# Editing a nanobody against an M48 family metallopeptidase

The nanobody covers a helix and the neighboring strands of an M48 family metallopeptidase from Atopobiaceae, a surface that mixes nonpolar side chains, arginines and exposed backbone. Every structure and binding effect described here is computed, and none has been measured.

Target sequence, possibly a single domain: MAGSSRCPGAPPPDEVYRAEVARRLPEVAARMERAVGARASGWQLRAMSTRWGSCTPGTGRIRINVRLAAYPPACLDYVVAHELTHLLEPGHGERFHVLLARAYPDERAIRALLRRPPHDVAATDSFPAGNTHETAAG

Starting nanobody: QVQLQESGGGLVQAGGSLRLSCVASGRTLSSDDMVWFRQAPGKERKFVAAIIGGEITYAESVKGRFTISRDNAKNTVHLQMNSLKPEDTAVYYCHSFNPVTQWLYWGKGTQVTVSS

Here is the predicted structure of the unmutated complex.
Amino acid sequence: MAGSSRCPGAPPPDEVYRAEVARRLPEVAARMERAVGARASGWQLRAMSTRWGSCTPGTGRIRINVRLAAYPPACLDYVVAHELTHLLEPGHGERFHVLLARAYPDERAIRALLRRPPHDVAATDSFPAGNTHETAAG
Amino acid sequence: QVQLQESGGGLVQAGGSLRLSCVASGRTLSSDDMVWFRQAPGKERKFVAAIIGGEITYAESVKGRFTISRDNAKNTVHLQMNSLKPEDTAVYYCHSFNPVTQWLYWGKGTQVTVSS
């Protein structure tokens, strides 16, 4: 096996996911900031084991799980909108869902996808072209 | 809020050259992974060139024509673009990612238009 190739069926490394999220995030953030009516003060990317994102409302910082790159593109959209909505409403009660629905009206399907492992949801190729997981720098 | 600022874009004839610059105010870029992307109308952002941990890489479509460089004394990253083609027409974006702090930054982009 070539040193740069991964075994069939193995997930890509997290740095590949990070490069893909970094490539997509500026457009997604701009669109969802407009739709929600809130603006983040900054963005961090990391691999997380227990959540898809987080928001620190006091600072406006939003953290995004890079492993969202393994899911259909709408999943990143949803998580970004979800975390931006926390800048307006910290809880998950009725007001949160009303605000979120302005940006993402039908969250049920996306939430169901995010509960499944990525292999089961057959994410469309969201990675760079080809069978090699070319590391997009940055 | 610290942002990146791209400059140096413009209108140029095919075969011409442009030099893009990317700067940050309020923080040092020397330890960051630096990436240039470009986005043509109606398309997603595509990778162009990067400096990651001192290693330089290019998209195949720009190898031999574009050169990325870092000038730490001026806290600036450059993209020298030679032998420009109409297919290079896009908004060019500079991204920075610090692998220790995990902050991601990007700029508003600079338009490059290559006429035939």

Numbering is sequential along each chain and follows no antibody scheme. At the start, the binder's CDR3 loop runs along target strand residues 42 to 46, while its framework meets the helix around target R23 and P26. Each round edits the working design, the best so far, and is judged against it.

Round 1. What does L104→I do in CDR3? Prediction: It impairs binding. Binder L104 packs against target A22 and L45 and shares a backbone hydrogen bond with W43. Isoleucine keeps all this and also touches W43, so lost contacts do not explain the decline. Its branch near the backbone may fit less comfortably. Leucine stays.

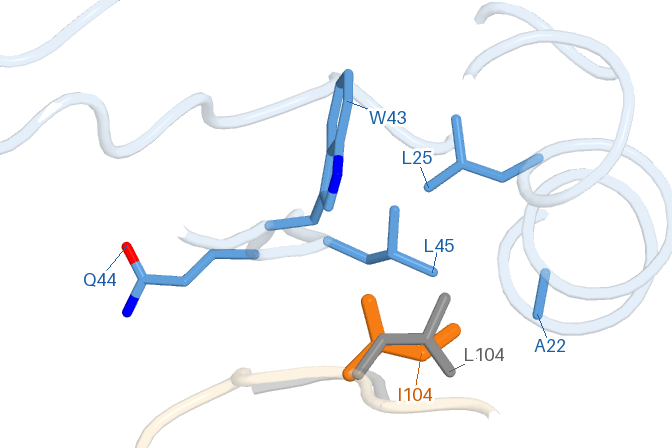
L104→I beside target A22, W43 and L45, with the old side chain gray, the new one orange and target residues blue. In every panel, a dashed line is a polar contact in that particular model; the text counts only contacts that most of the models share.

Round 2. How does H95→R, at the base of CDR3, fare? Prediction: It is severely damaging and is dropped. The binder's histidine rests against target P26, whereas the arginine variant has no reliable bound pose. A long, positive side chain probably sits poorly against a helix already carrying target R18 and R23.

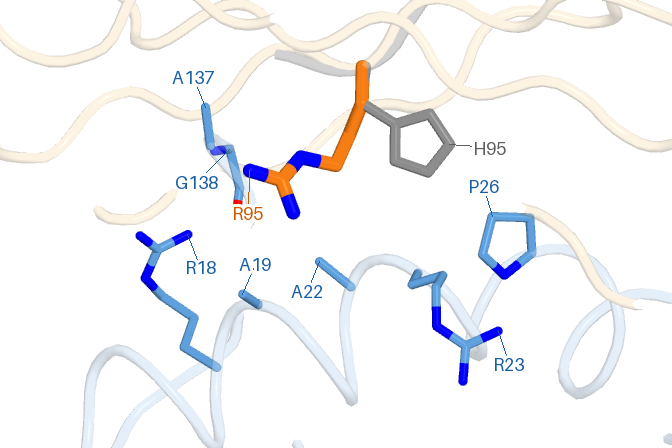
H95→R overlaid on the earlier pose, near target R18, A22, R23 and P26.

Round 3. Does W103→H in CDR3 change binding? Prediction: The variant is a far poorer binder. Binder W103 lies across target G42, W43, Q44 and R61, and with histidine the complex cannot be modelled confidently. Glycine has no side chain, which may leave room on the strand that a broad ring covers better than a small one. Tryptophan stays.

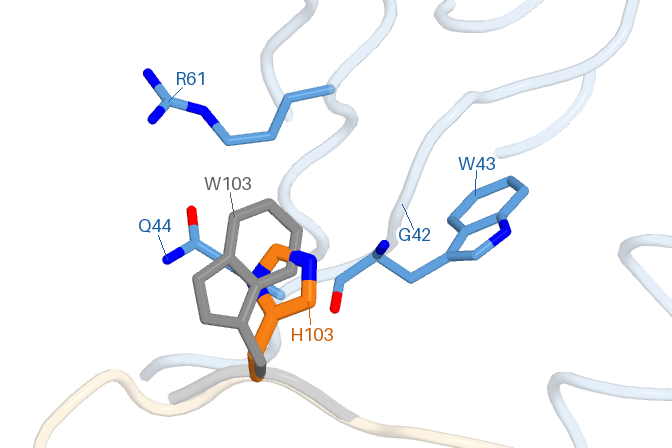
W103→H overlaid on the earlier pose, with target G42, W43, Q44 and R61.

Round 4. What happens with W103→Q? Prediction: It scores far below the working design and is discarded. No dependable pose emerges. Glutamine can form hydrogen bonds, but it presumably cannot replace the flat face that tryptophan lays over the target strand and R61.

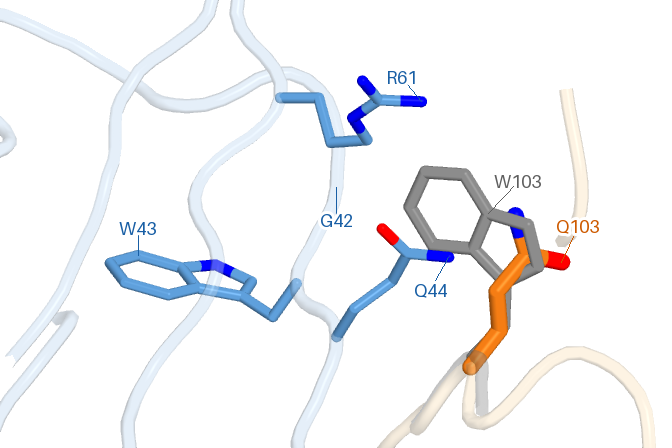
W103→Q overlaid on the earlier pose, with target G42, W43, Q44 and R61.

Round 5. What is the effect of I52→W + H95→Y + L104→Q? Prediction: The set is highly unfavorable, and none of it is kept. Binder I52, in CDR2, has no lasting target contact, while H95 meets target P26 and L104 meets A22 and L45. The variant's placement is uncertain. Crowding at 95 or a polar amide at 104 could be responsible, but the edits cannot be separated.

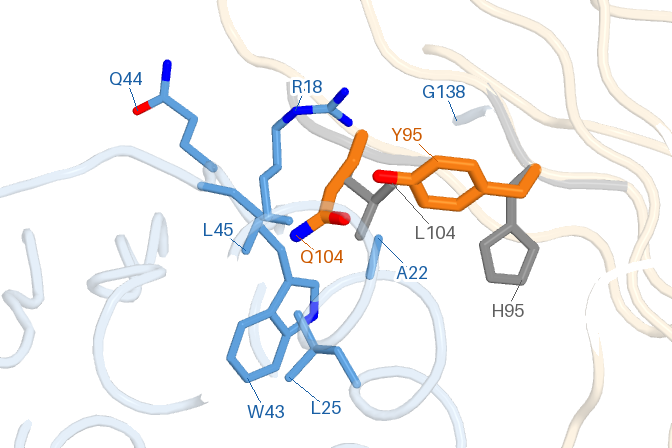
L104→Q and H95→Y overlaid on the earlier pose, near target A22, L25, W43 and L45.

Round 6. How does D33→S + T57→L + W103→N compare? Prediction: It greatly impairs binding and is set aside. Binder D33 in CDR1 only grazes target R18, and T57 in CDR2 makes no steady contact. The variant yields no trustworthy pose. Given rounds 3 and 4, losing the tryptophan could suffice, though asparagine is not tested alone.

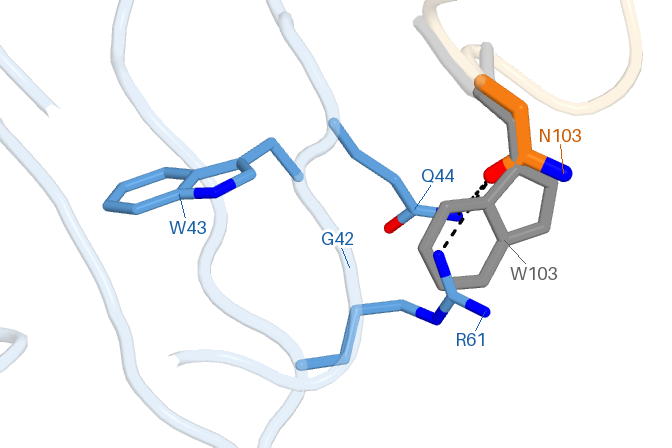
W103→N with target G42, W43, Q44 and R61.

Round 7. What follows from V35→I + H95→L + F97→W? Prediction: The combination is tolerated, with no clear gain. Binder position 35 makes no steady contact with either side chain. At 95, leucine packs against target A22 where histidine met P26. At 97, tryptophan keeps phenylalanine's contact with target R18 and adds a hydrogen bond to the L45 backbone. Gains and losses may cancel, and the working design is unchanged.

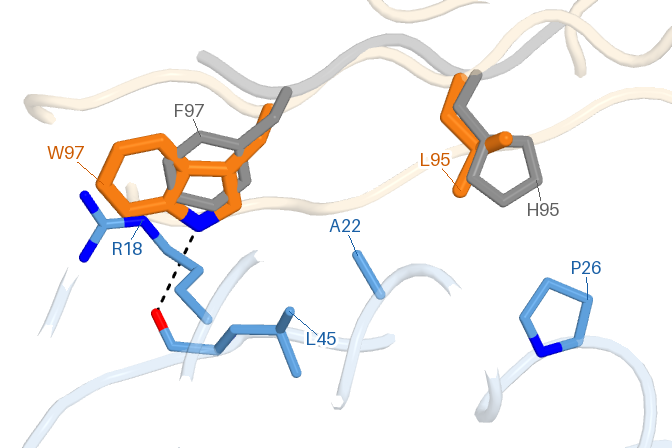
F97→W and H95→L with target R18, A22, P26 and L45.

Round 8. How does L104→K fare? Prediction: It is strongly damaging, so leucine remains. The lysine variant has no convincing pose. Binder L104 occupies a nonpolar spot by target A22 and L45, where a charged amine would probably give up its water without finding a partner.

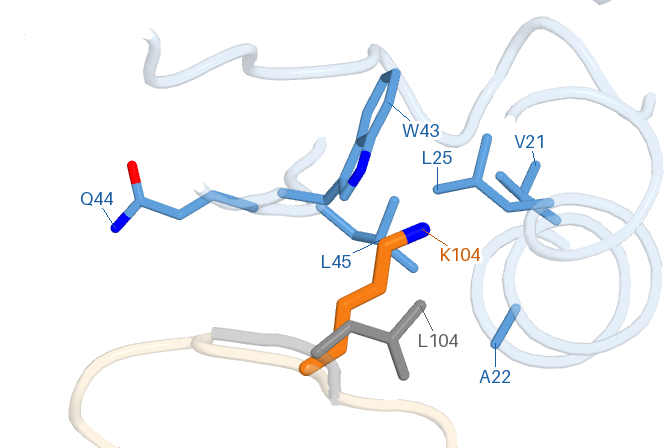
L104→K overlaid on the earlier pose, near target V21, A22, L25 and L45.

Round 9. What does W103→L do? Prediction: It makes a much poorer binder and is not adopted. The packing over target G42, W43, Q44 and R61 gives way to an uncertain pose. Since nonpolar leucine fares as badly as the polar replacements, tryptophan's size and flat shape seem to matter beyond its hydrophobicity.

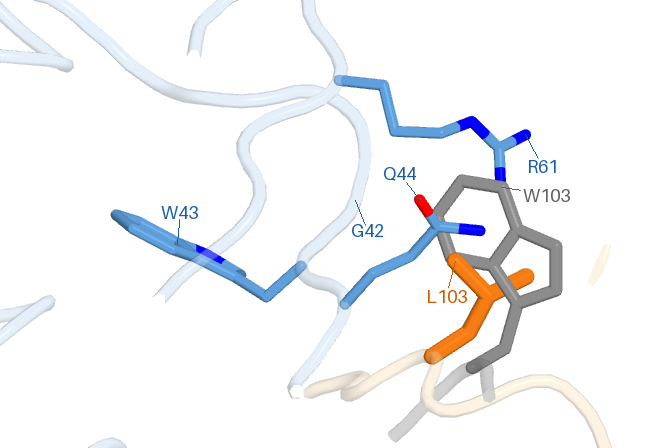
W103→L with target G42, W43, Q44 and R61.

Round 10. What comes of V35→H + F97→Y + L104→W? Prediction: The trio scores far below the working design and is dropped. Binder V35 has no steady contact, F97 leans on target R18, and L104 sits by A22 and L45. The variant cannot be placed reliably. Excess bulk at 104 is a plausible cause, but this round does not isolate it.

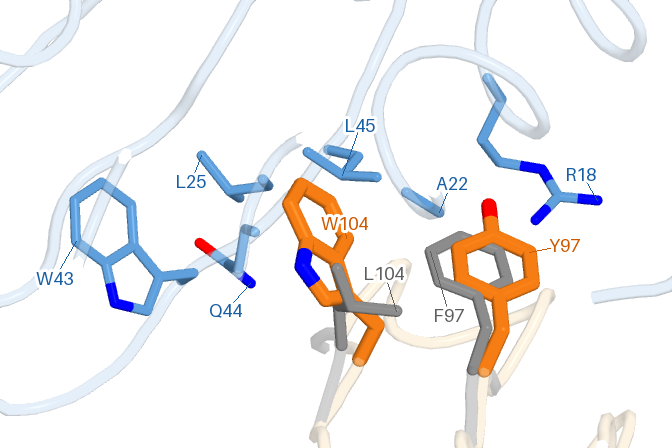
L104→W and F97→Y overlaid on the earlier pose, near target R18, A22, W43 and L45.

Round 11. Does V35→D, in CDR1, matter? Prediction: It impairs binding severely, leaving no credible pose. Binder V35 has no steady target contact, so the contacts offer no explanation. Isoleucine is accepted here within round 7's set, which suggests a sheltered position where a charge disturbs the nanobody or its approach. Valine stays.

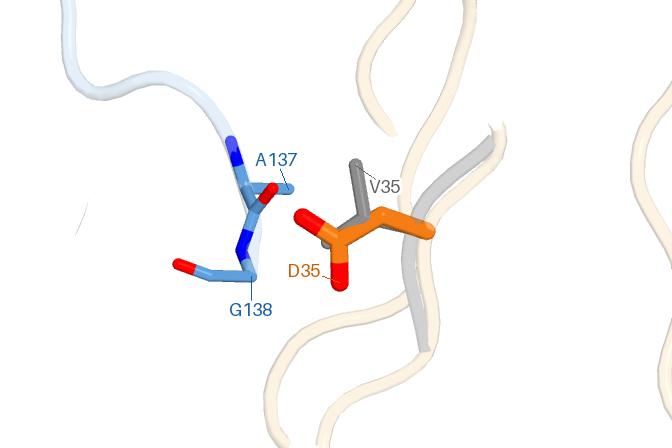
V35→D overlaid on the earlier pose, near target A137 and G138.

Round 12. What about L104→W alone? Prediction: It is highly unfavorable and is discarded. With no reliable pose here either, this edit could by itself account for round 10. The space by target A22 and L45 appears selective for shape as well as nonpolar character, since both bulky tryptophan and differently branched isoleucine fall short of leucine.

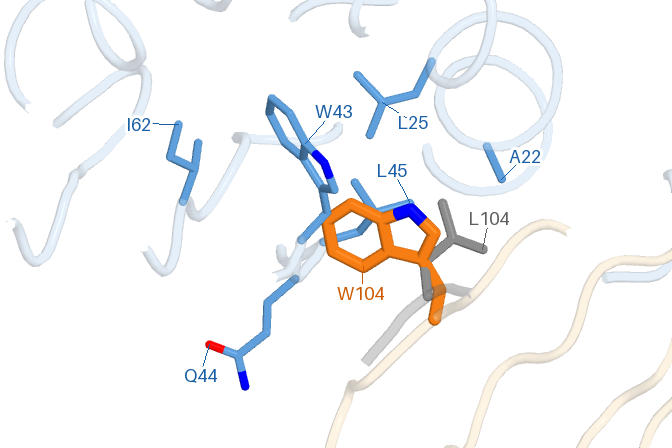
L104→W overlaid on the earlier pose, near target A22, L25, W43, L45 and I62.

Round 13. How does P99→R in CDR3 compare? Prediction: It improves binding and enters the working design. The binder's proline has no steady target contact, whereas arginine reaches target E15 to form a salt bridge. It also comes near the like charge of target R18. The attraction may outweigh that repulsion, and removing proline may also let the loop settle differently.

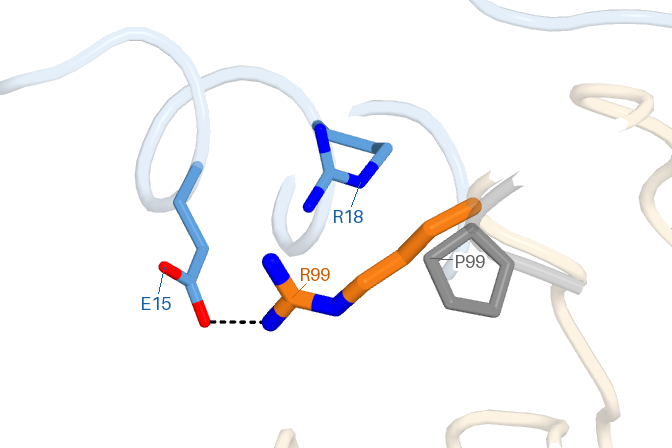
P99→R with target E15 and R18.

Round 14. What is the effect of H95→I? Prediction: It is damaging, and histidine is retained. In the current working design, binder H95 hydrogen-bonds to the backbone of target A22 and packs against P26. Isoleucine only brushes both, and its side chain cannot make that bond. Leucine passes in round 7, though alongside other edits, so shape may count as much as the hydrogen bond.

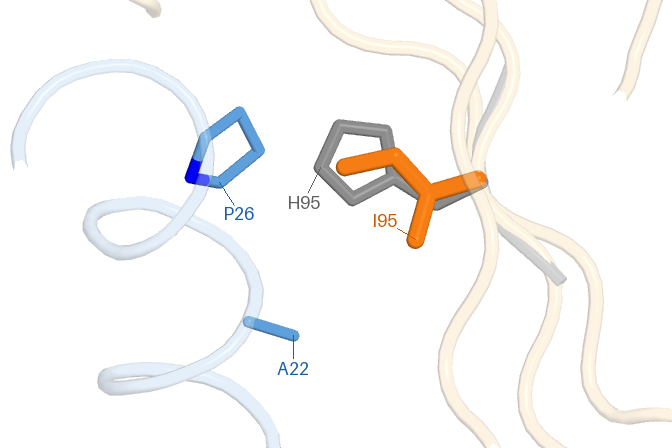
H95→I with target A22 and P26.

Round 15. What does E55→R + I56→T + V100→R do? Prediction: The set is advantageous, and all three edits are carried forward. Neither the CDR2 positions 55 and 56 nor CDR3 position 100 touches the target steadily, before or after, so contacts do not explain the gain. Added positive charge or altered loop shape might contribute, but no single edit can be credited.

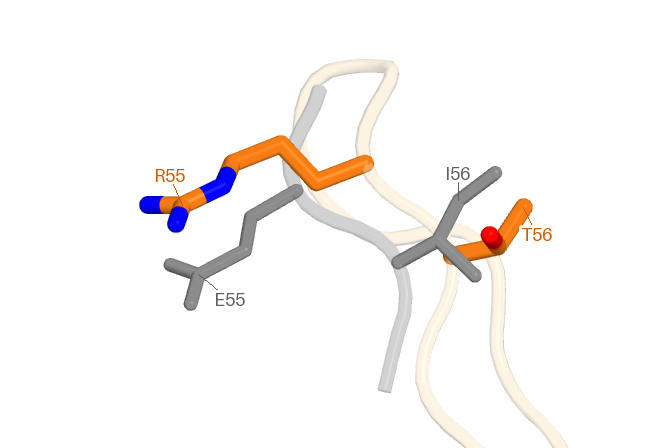
E55→R and I56→T, with no target residue near enough to be drawn.

Round 16. How does F97→Y fare alone? Prediction: It is tolerated, scoring about level with the working design. Tyrosine preserves the packing against target R18 and adds a hydrogen bond to the backbone of target L45, but binder H95 loses its bond to the A22 backbone. One bond may simply offset the other. Phenylalanine stays.

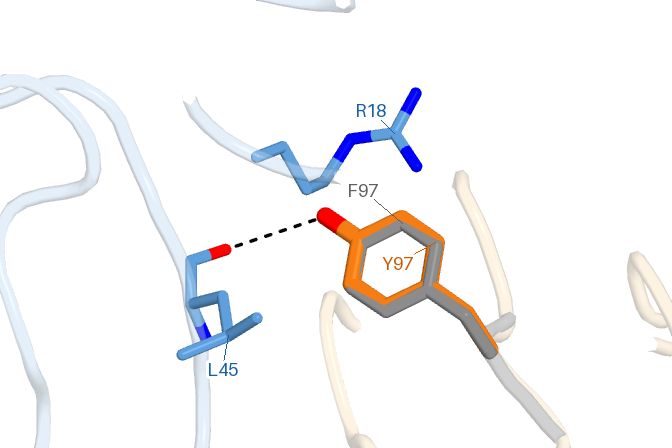
F97→Y with target R18 and L45.

Round 17. What happens with T28→N + F97→Y + Q102→G? Prediction: The effect is roughly neutral, and the edits are not kept. Binder position 28, in CDR1, makes no steady contact either way. Y97 packs against target L45 as well as R18. Glycine at 102 loses glutamine's packing on target R46 but keeps the backbone bond with L45, while binder T101 gains a backbone hydrogen bond to R46. Position 102 thus seems to contribute mainly through its main chain.

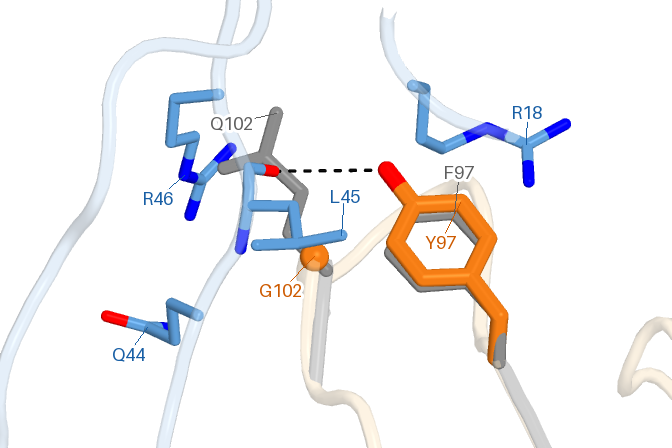
Q102→G and F97→Y with target R18, Q44, L45 and R46.

The best design overall comes from round 15 and carries E55→R + I56→T + P99→R + V100→R. It is a far better predicted binder than the starting nanobody, with a confidently modelled interface. In that model binder D33 forms a salt bridge with target R18. Binder R99 remains near R18, but its bridge to E15 is no longer seen, so that explanation of round 13 is tentative.

Final nanobody: QVQLQESGGGLVQAGGSLRLSCVASGRTLSSDDMVWFRQAPGKERKFVAAIIGGRTTYAESVKGRFTISRDNAKNTVHLQMNSLKPEDTAVYYCHSFNRRTQWLYWGKGTQVTVSS

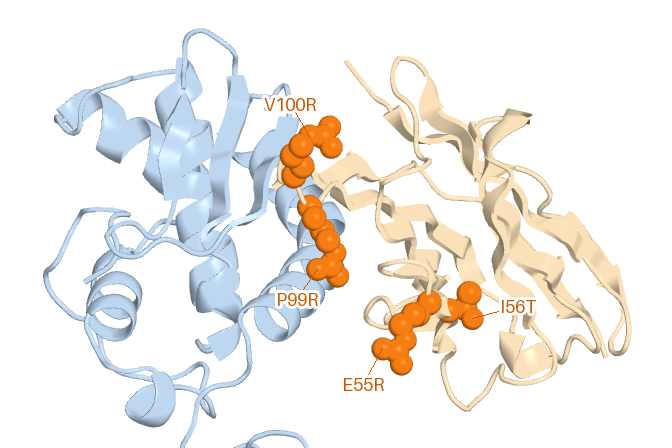
The final complex, with the target pale blue, the binder pale orange and side chains that differ from the start as orange spheres.

The predictions favor a binder whose CDR3 hydrogen-bonds along the target strand, through positions 101, 102 and 104. They favor tryptophan at 103 to cover target G42 to Q44 and R61, and leucine at 104 to fit by A22 and L45. Histidine suits 95, an aromatic ring suits 97 against target R18, and arginine is preferred to proline at 99. Binder F37, E44, R45 and W106 hold the helix through packing and polar contacts, including a salt bridge from E44 to target R23, but edits there are untested. The models argue against smaller side chains at 103, against charge, bulk or altered branching at 104, against arginine or isoleucine at 95, and against aspartate at 35.